The target is a bacterial TIGR04076 family protein.

Target sequence: MPENYKVTIEVDKLTKECPAGHRLGDKWETTRPDQPLTICPVALTAVWQKIYAMLLGADFWWADDPDVALFSCPDVGIVTFKISRETV

Starting minibinder sequence: SMYDALLEFIKKFLSDEDAAEQLAENFLDMYELIKAAKENGLDDEELLEFHADIFYRYFKSQADNYGLSEEDVEALKDLFDEMVAEL

Predicted structure:
């Protein structure tokens, strides 16, 4: 049976002021792939695949904690997101 | 493991070990996304190609940052396509 997941995205680190206005501790939650998120579109292109994979229950068997990941924004790493999932 | 084999392949053209590990993880993240999509019945060919194309475009956009040639990028794409074809 597929499990239901909640994926949380949080701004974990900033190296300088984010042009899109993201701040430390900004947080989004989603339980489905078609929920709009107010994340900068450039950053979203980097993190969406992971969010979707987590929502679908993908197995990240190589990871120390398969339910947590860090992703940096492709714009020279200004923002690092912590992406985590939990069953609901 | 498939992770170790992939990492050794990537290290043939990326000497920065942290970058090679990150690339291997990104590669496997997308591979596992496609696998999970198929397992959930989201297996329309155009949808799966869309996900693979997003990975290719993202990876290609980062090639200069990693110092990868166009040939390196194409080799990784060919490997990815072969792995996905076995799903």
């Amino acid at each position: 049976m597929p499990e239901n997941y909640k994926v949380t995205i949080e701004v974990d680190k900033l190296t300088k002021e984010c042009p899109a206005g993201h701040r430390l501790g900004d947080k989004w939650e989603t339980t489905r792939p078609d929920q709009p998120l107010t994340i900068c579109p450039v950053a979203l292109t980097a993190v969406w695949q992971k969010i979707y994979a987590m929502l679908l229950g993908a197995d990240f068997w190589w990871a120390d904690d398969p339910d947590v990941a860090l992703f940096s924004c492709p714009d020279v790493g200004i923002v690092t997101f912590k992406i985590s999932r939990e069953t609901v | 493991s498939m992770y170790d084999a992939l990492l050794e392949f990537i290290k043939k053209f990326l000497s920065d070990e942290d970058a090679a590990e990150q690339l291997a993880e990104n590669f496997l993240d997308m591979y596992e996304l496609i696998k999970a999509a198929k397992e959930n019945g989201l297996d329309d060919e155009e949808l799966l190609e869309f996900h693979a194309d997003i990975f290719y475009r993202y990876f290609k956009s980062q090639a200069d940052n990693y110092g990868l040639s166009e040939e390196d990028v194409e080799a990784l794409k060919d490997l990815f396509d072969e792995m996905v074809a076995e799903l």

Every structure and binding effect here is a computational prediction, not a measurement.

The first variant combines the binder substitutions E32→D, I54→F and Q62→T, and it underperforms the starting design in silico. Originally, E32 hydrogen-bonds to target W61 and packs against W62, I54 rests on target Q49, and Q62 has no stable partner. The variant cannot be placed reliably. A shorter aspartate may fall short of W61, but the three effects cannot be separated.

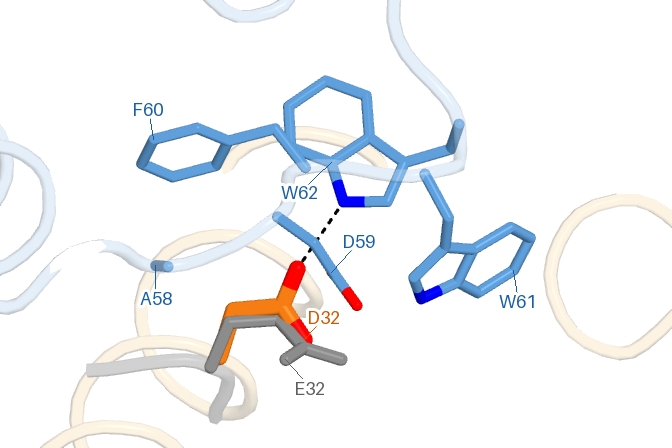
E32→D near target W61 and W62, with the old side chain gray, the new one orange and target residues blue. Each close-up shows one of several predicted models, with close polar atoms joined by dashes; the text counts only contacts that most of the models share.

Y3→T alone comes out far behind in the prediction. Y3, on helix 1, lies against target W61 and W62, and without it no dependable binding mode emerges. Threonine is probably too small to cover these two aromatic rings.

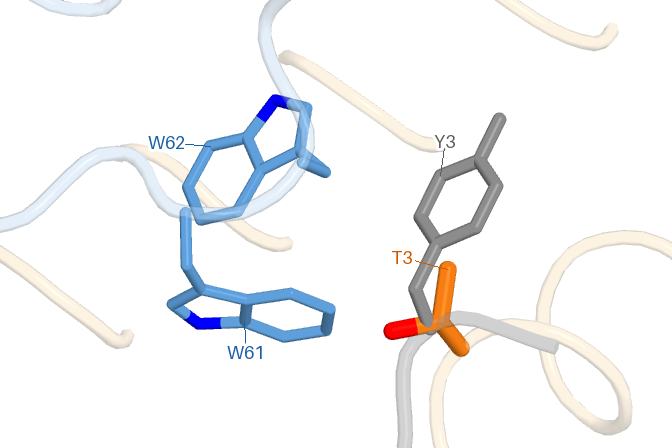
Y3→T beside target W61 and W62.

D29→E, E32→R and N40→V together make a much poorer predicted binder, with no trustworthy placement. The original residues supply three polar links to the target: a salt bridge to K50, a hydrogen bond to W61 and another to the L56 backbone. Disturbing any of them could contribute.

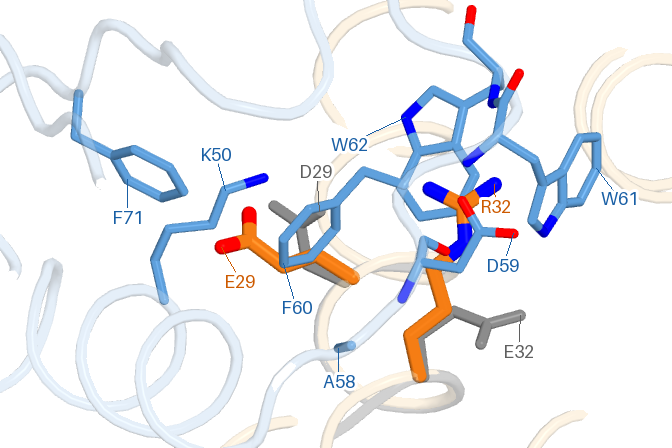
D29→E and E32→R, overlaid on the earlier pose, near target K50, W61 and W62.

With L42→I, the binder is predicted to bind far more tightly. The loop leucine only grazes target Y52 and L56, whereas isoleucine packs against L56. Elsewhere, binder Q22 gains contact with target F71 and a hydrogen bond to the S72 backbone, and binder E25 forms a salt bridge with target K50. The changed branching may help helix 2 settle along the target. This becomes the working design.

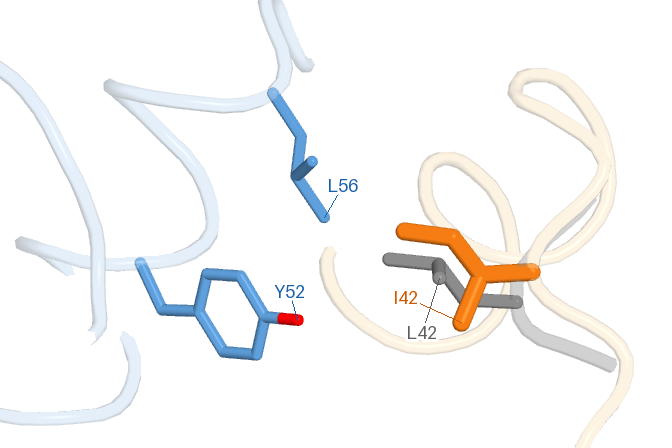
L42→I next to target Y52 and L56.

The variant carrying Q22→Y, E25→Q and L47→F underperforms the working design in silico. Y22 preserves the contacts with target F71 and S72, and F47 reaches target Y52. Neutral Q25, however, gives up the salt bridge to target K50 and most of its packing, a plausible cause of the decline. Binder D29 and I42 also lose their packing against target Q49 and L56, respectively.

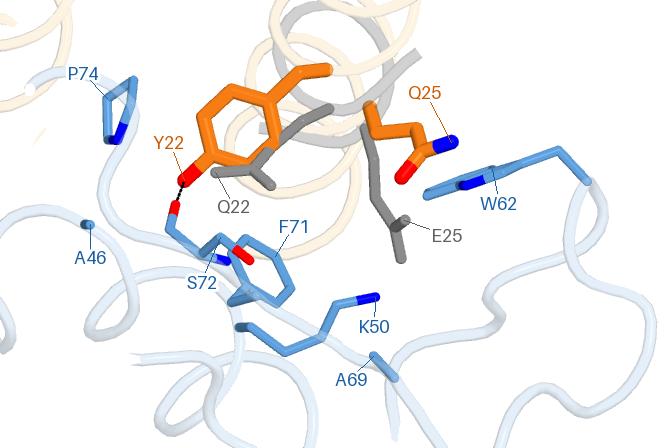
Q22→Y and E25→Q among target K50, W62, F71 and S72.

Combining S1→G, D29→S and A36→E gives much weaker predicted binding, and the complex is uncertain. S1 only brushes target W61, so the other positions seem likelier causes. Serine cannot replace the charge D29 offers target K50, and glutamate adds bulk and charge where A36 fits against target L56 and A58.

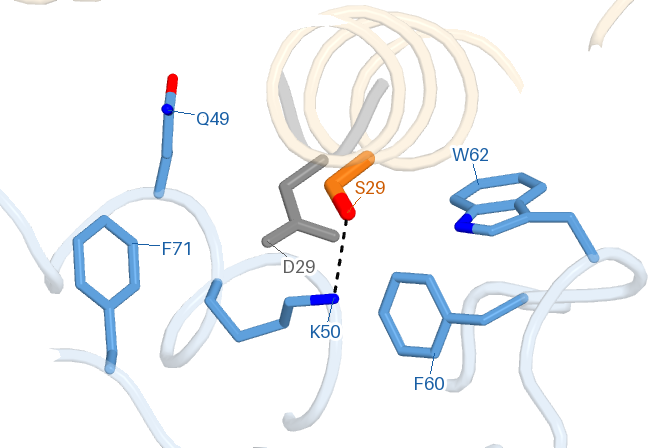
D29→S near target Q49 and K50.

Q22→L, N26→T and A36→V come out far behind in the prediction, without a reliable pose. In the working design, Q22 and N26 both touch target F71. Leucine has no amide to offer the target's S72 backbone, and valine may crowd target L56 and A58, although neither effect is isolated.

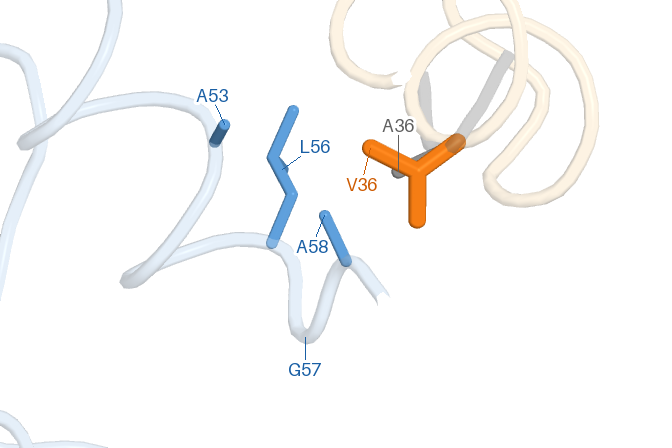
A36→V beside target A53, L56 and A58.

A variant with M2→S, N40→E and L47→I is a far poorer predicted binder. S2 retains little of methionine's contact with target W61, and binder L28 loses its packing on that ring, though S1 gains some. E40 drops the hydrogen bond to the target's L56 backbone, presumably because a carboxylate cannot donate one. Position 47 makes no lasting contact either way.

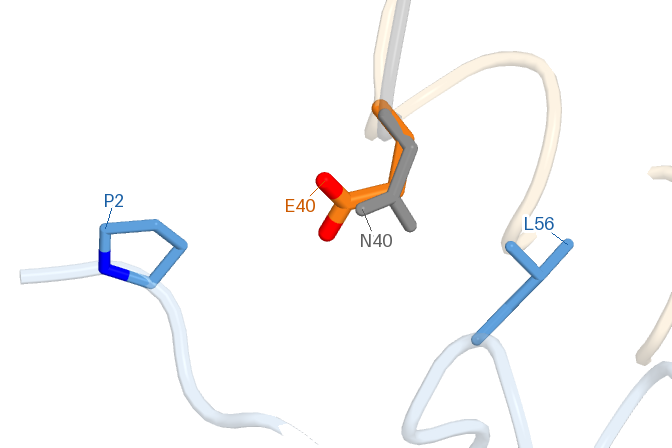
N40→E near target P2 and L56.

E32→R on its own underperforms heavily in silico. Glutamate hydrogen-bonds to target W61 and leans on W62, while the arginine variant finds no convincing placement. A longer, positive side chain is likely a poor match for an indole NH, which needs an acceptor.

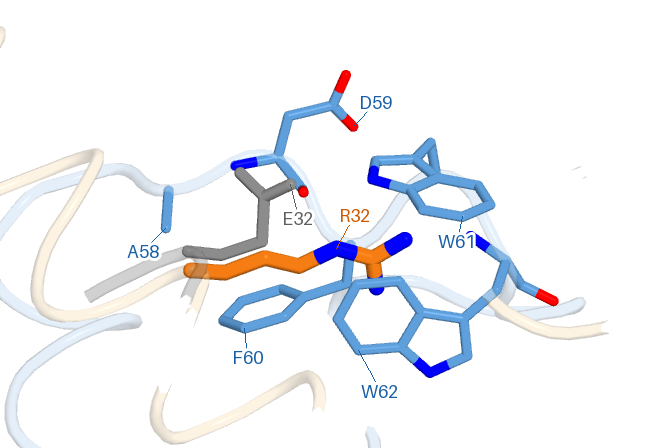
E32→R, superimposed on the earlier pose, beside target D59, W61 and W62.

I54→F alone leaves predicted binding about the same. In the working design I54 has no persistent contact, and phenylalanine reaches target T45. That added packing brings no evident benefit, and the substitution is not kept.

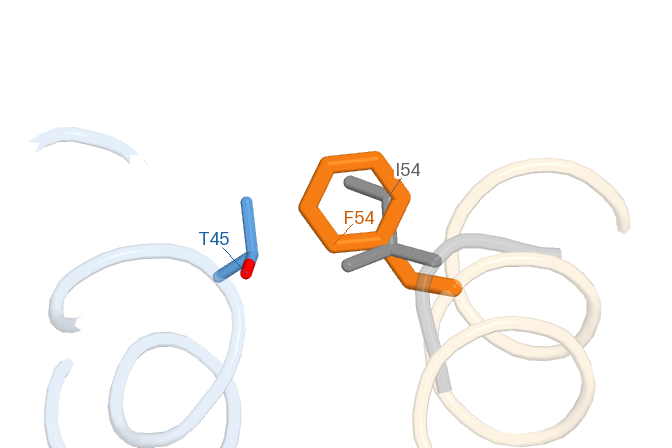
I54→F next to target T45.

The N40→R variant comes out roughly level in the prediction. Arginine keeps the hydrogen bond to the target's L56 backbone, adds one to the backbone of target E3, and lies against L56. Binder L33 gains contact with L56 while I42 loses it, so gains and losses may cancel. The working design is unchanged.

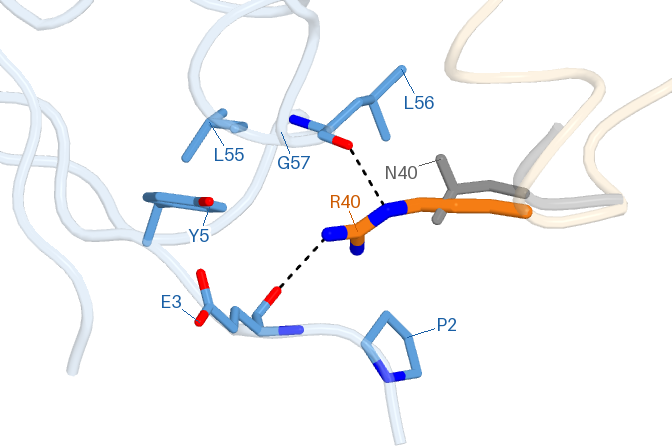
N40→R near target E3 and L56.

Together, N40→R, I42→M and F80→Q outperform the working design in silico. R40 again bonds to the target backbone at E3 and L56, and this time position 42 stays packed against L56. Flexible methionine may accommodate arginine better, though a contribution from Q80, which has no stable target contact, cannot be excluded. Binder Q22 gains packing on target S72, while binder M30 leaves target Q49. All three substitutions are carried forward.

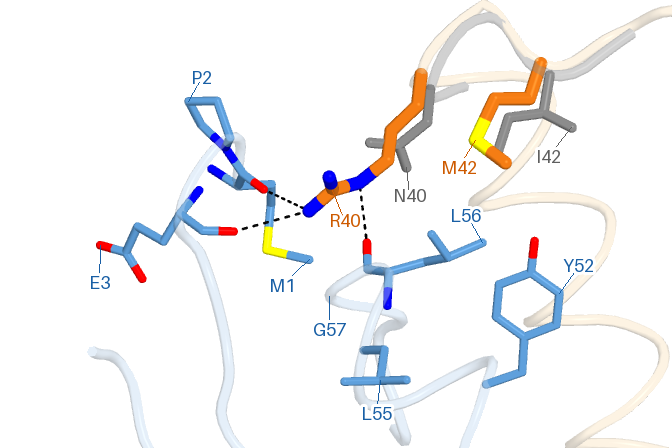
N40→R and I42→M around target E3, Y52 and L56.

With Q22→T, E32→R and R40→Q, predicted binding is far weaker and the placement is unresolved. All three replaced residues hydrogen-bond to the target: Q22 to S72, E32 to W61, and R40 to E3 and L56. E32→R was already damaging alone and may be enough to explain this.

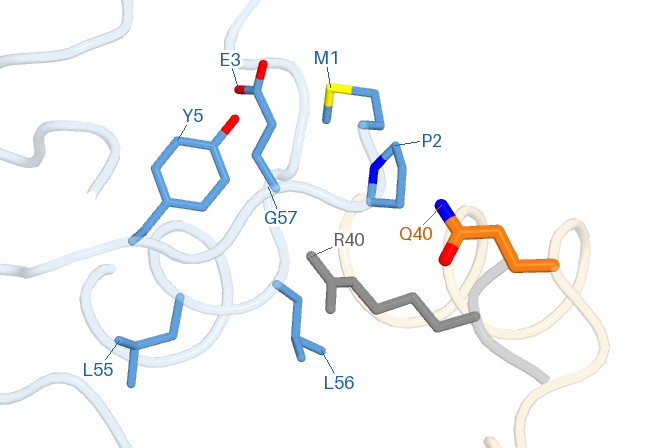
R40→Q, overlaid on the earlier pose, near target E3 and L56.

N26→D, M42→Q and Y66→H yield a much poorer predicted binder. D26 loses asparagine's hydrogen bond to the backbone of target A46, Q42 trades packing on target L56 for a hydrogen bond to Y52, and H66 loses a faint contact with target P74. Binder Q22 also releases target F71 and S72. The new polar contact apparently cannot offset these losses.

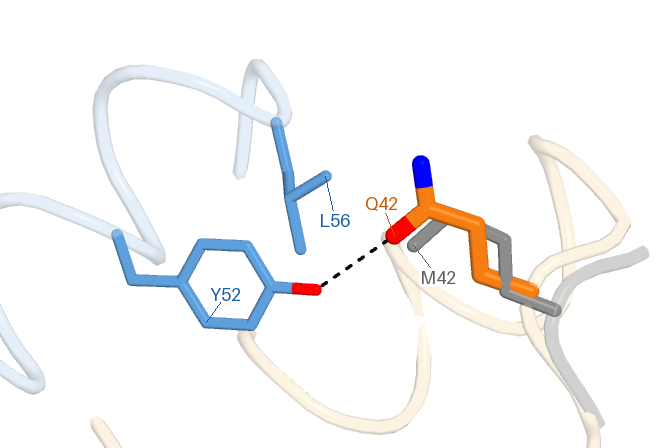
M42→Q beside target Y52 and L56.

Q22→S performs about as well as the working design in silico. Serine gives up the contacts with target F71 and S72, and binder Q62 no longer rests on target P74. The contacts do not explain the unchanged result, which suggests these ones are dispensable. Q22 stays.

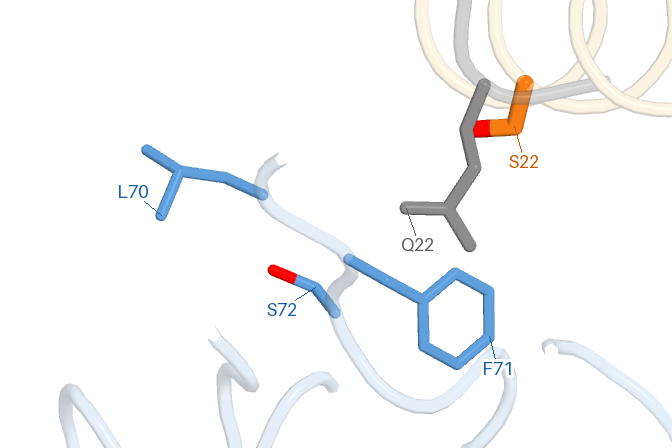
Q22→S near target F71 and S72.

The single substitution R40→K comes out far behind in the prediction. Lysine keeps the positive charge and the packing against target L56, but makes neither backbone hydrogen bond. Charge alone therefore seems insufficient: arginine's broad guanidinium group can donate to two backbone sites that lysine fails to engage.

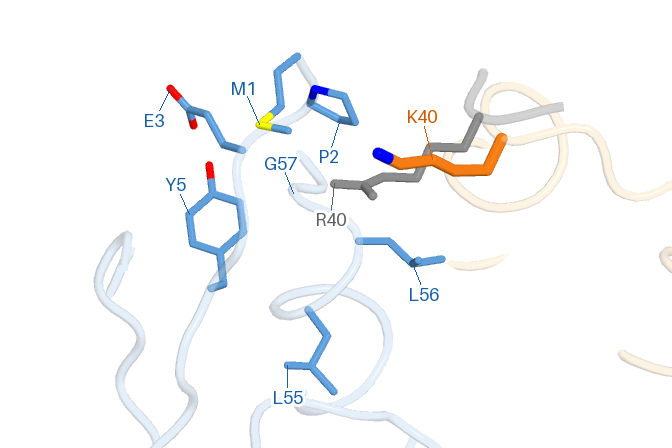
R40→K beside target E3 and L56.

Q22→N, L28→Q and R40→L underperform by a wide margin in silico, leaving no well-defined complex. Glutamine puts a polar group where L28 meets target W61 and W62, and a leucine side chain cannot reproduce the hydrogen bonds of R40. Since position 22 tolerates serine, these two are the likelier causes.

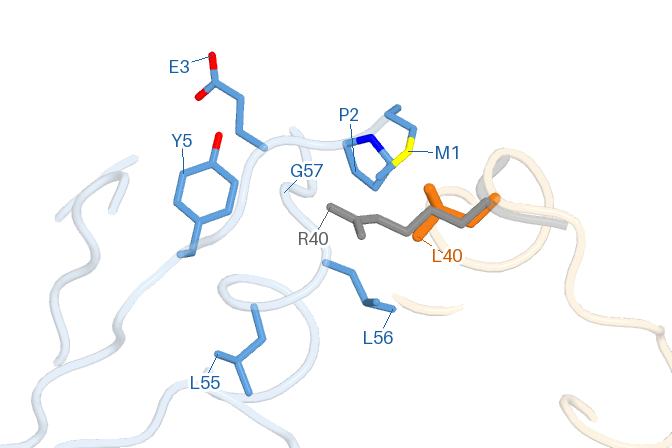
R40→L near target E3 and L56.

The variant with A5→D, I54→F and S61→I comes out ahead in the prediction. Where I54 only skims target W48 and Q49, F54 packs against both and against Y52. Binder I61 gains a contact with target T45, while position 5 still has no steady partner. Broader nonpolar contact along helix 3 is a reasonable explanation, but I54→F alone was neutral in an earlier background, so the gain belongs to the combination. All three are kept.

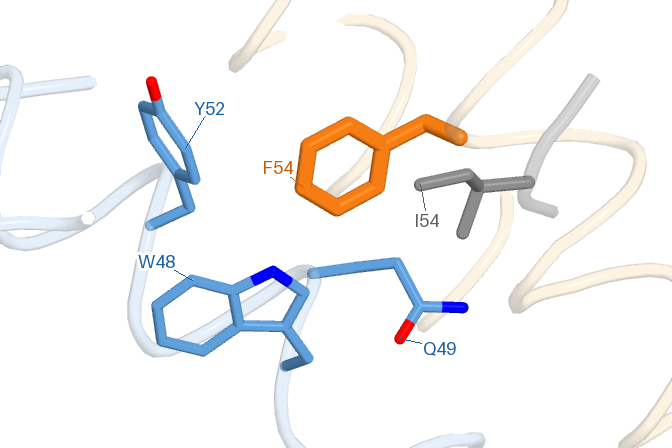
I54→F among target W48, Q49 and Y52.

This is the best design overall. It carries A5→D, N40→R, L42→M, I54→F, S61→I and F80→Q, has a confidently modelled interface, and is predicted to bind far more tightly than the start.

Final sequence: SMYDDLLEFIKKFLSDEDAAEQLAENFLDMYELIKAAKERGMDDEELLEFHADFFYRYFKIQADNYGLSEEDVEALKDLQDEMVAEL

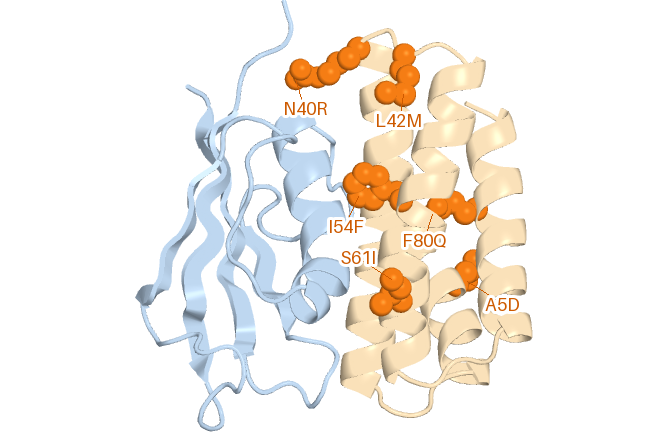
The final complex, with the target pale blue, the binder pale orange and side chains that differ from the start as orange spheres.

The predictions favor a binder that covers target W61 and W62 with large nonpolar or aromatic side chains (M2, Y3 and L28) and offers W61 an acceptor through E32. They also favor a donor at binder position 40 that reaches the target backbone, as arginine and asparagine do. Single substitutions support positions 3, 32 and 40 most directly, along with position 42, where isoleucine or methionine packs against target L56. Combined variants suggest keeping acidic E25 and D29 beside target K50, an amide at 26 and a small residue at 36, and placing hydrophobic side chains at 54 and 61 against target T45, W48 and Y52. Binder position 22 is more forgiving. The predictions disfavor threonine at 3, arginine at 32 and lysine at 40 and, less certainly, neutralizing the partners of K50, enlarging A36 or making positions 2, 28 and 42 polar.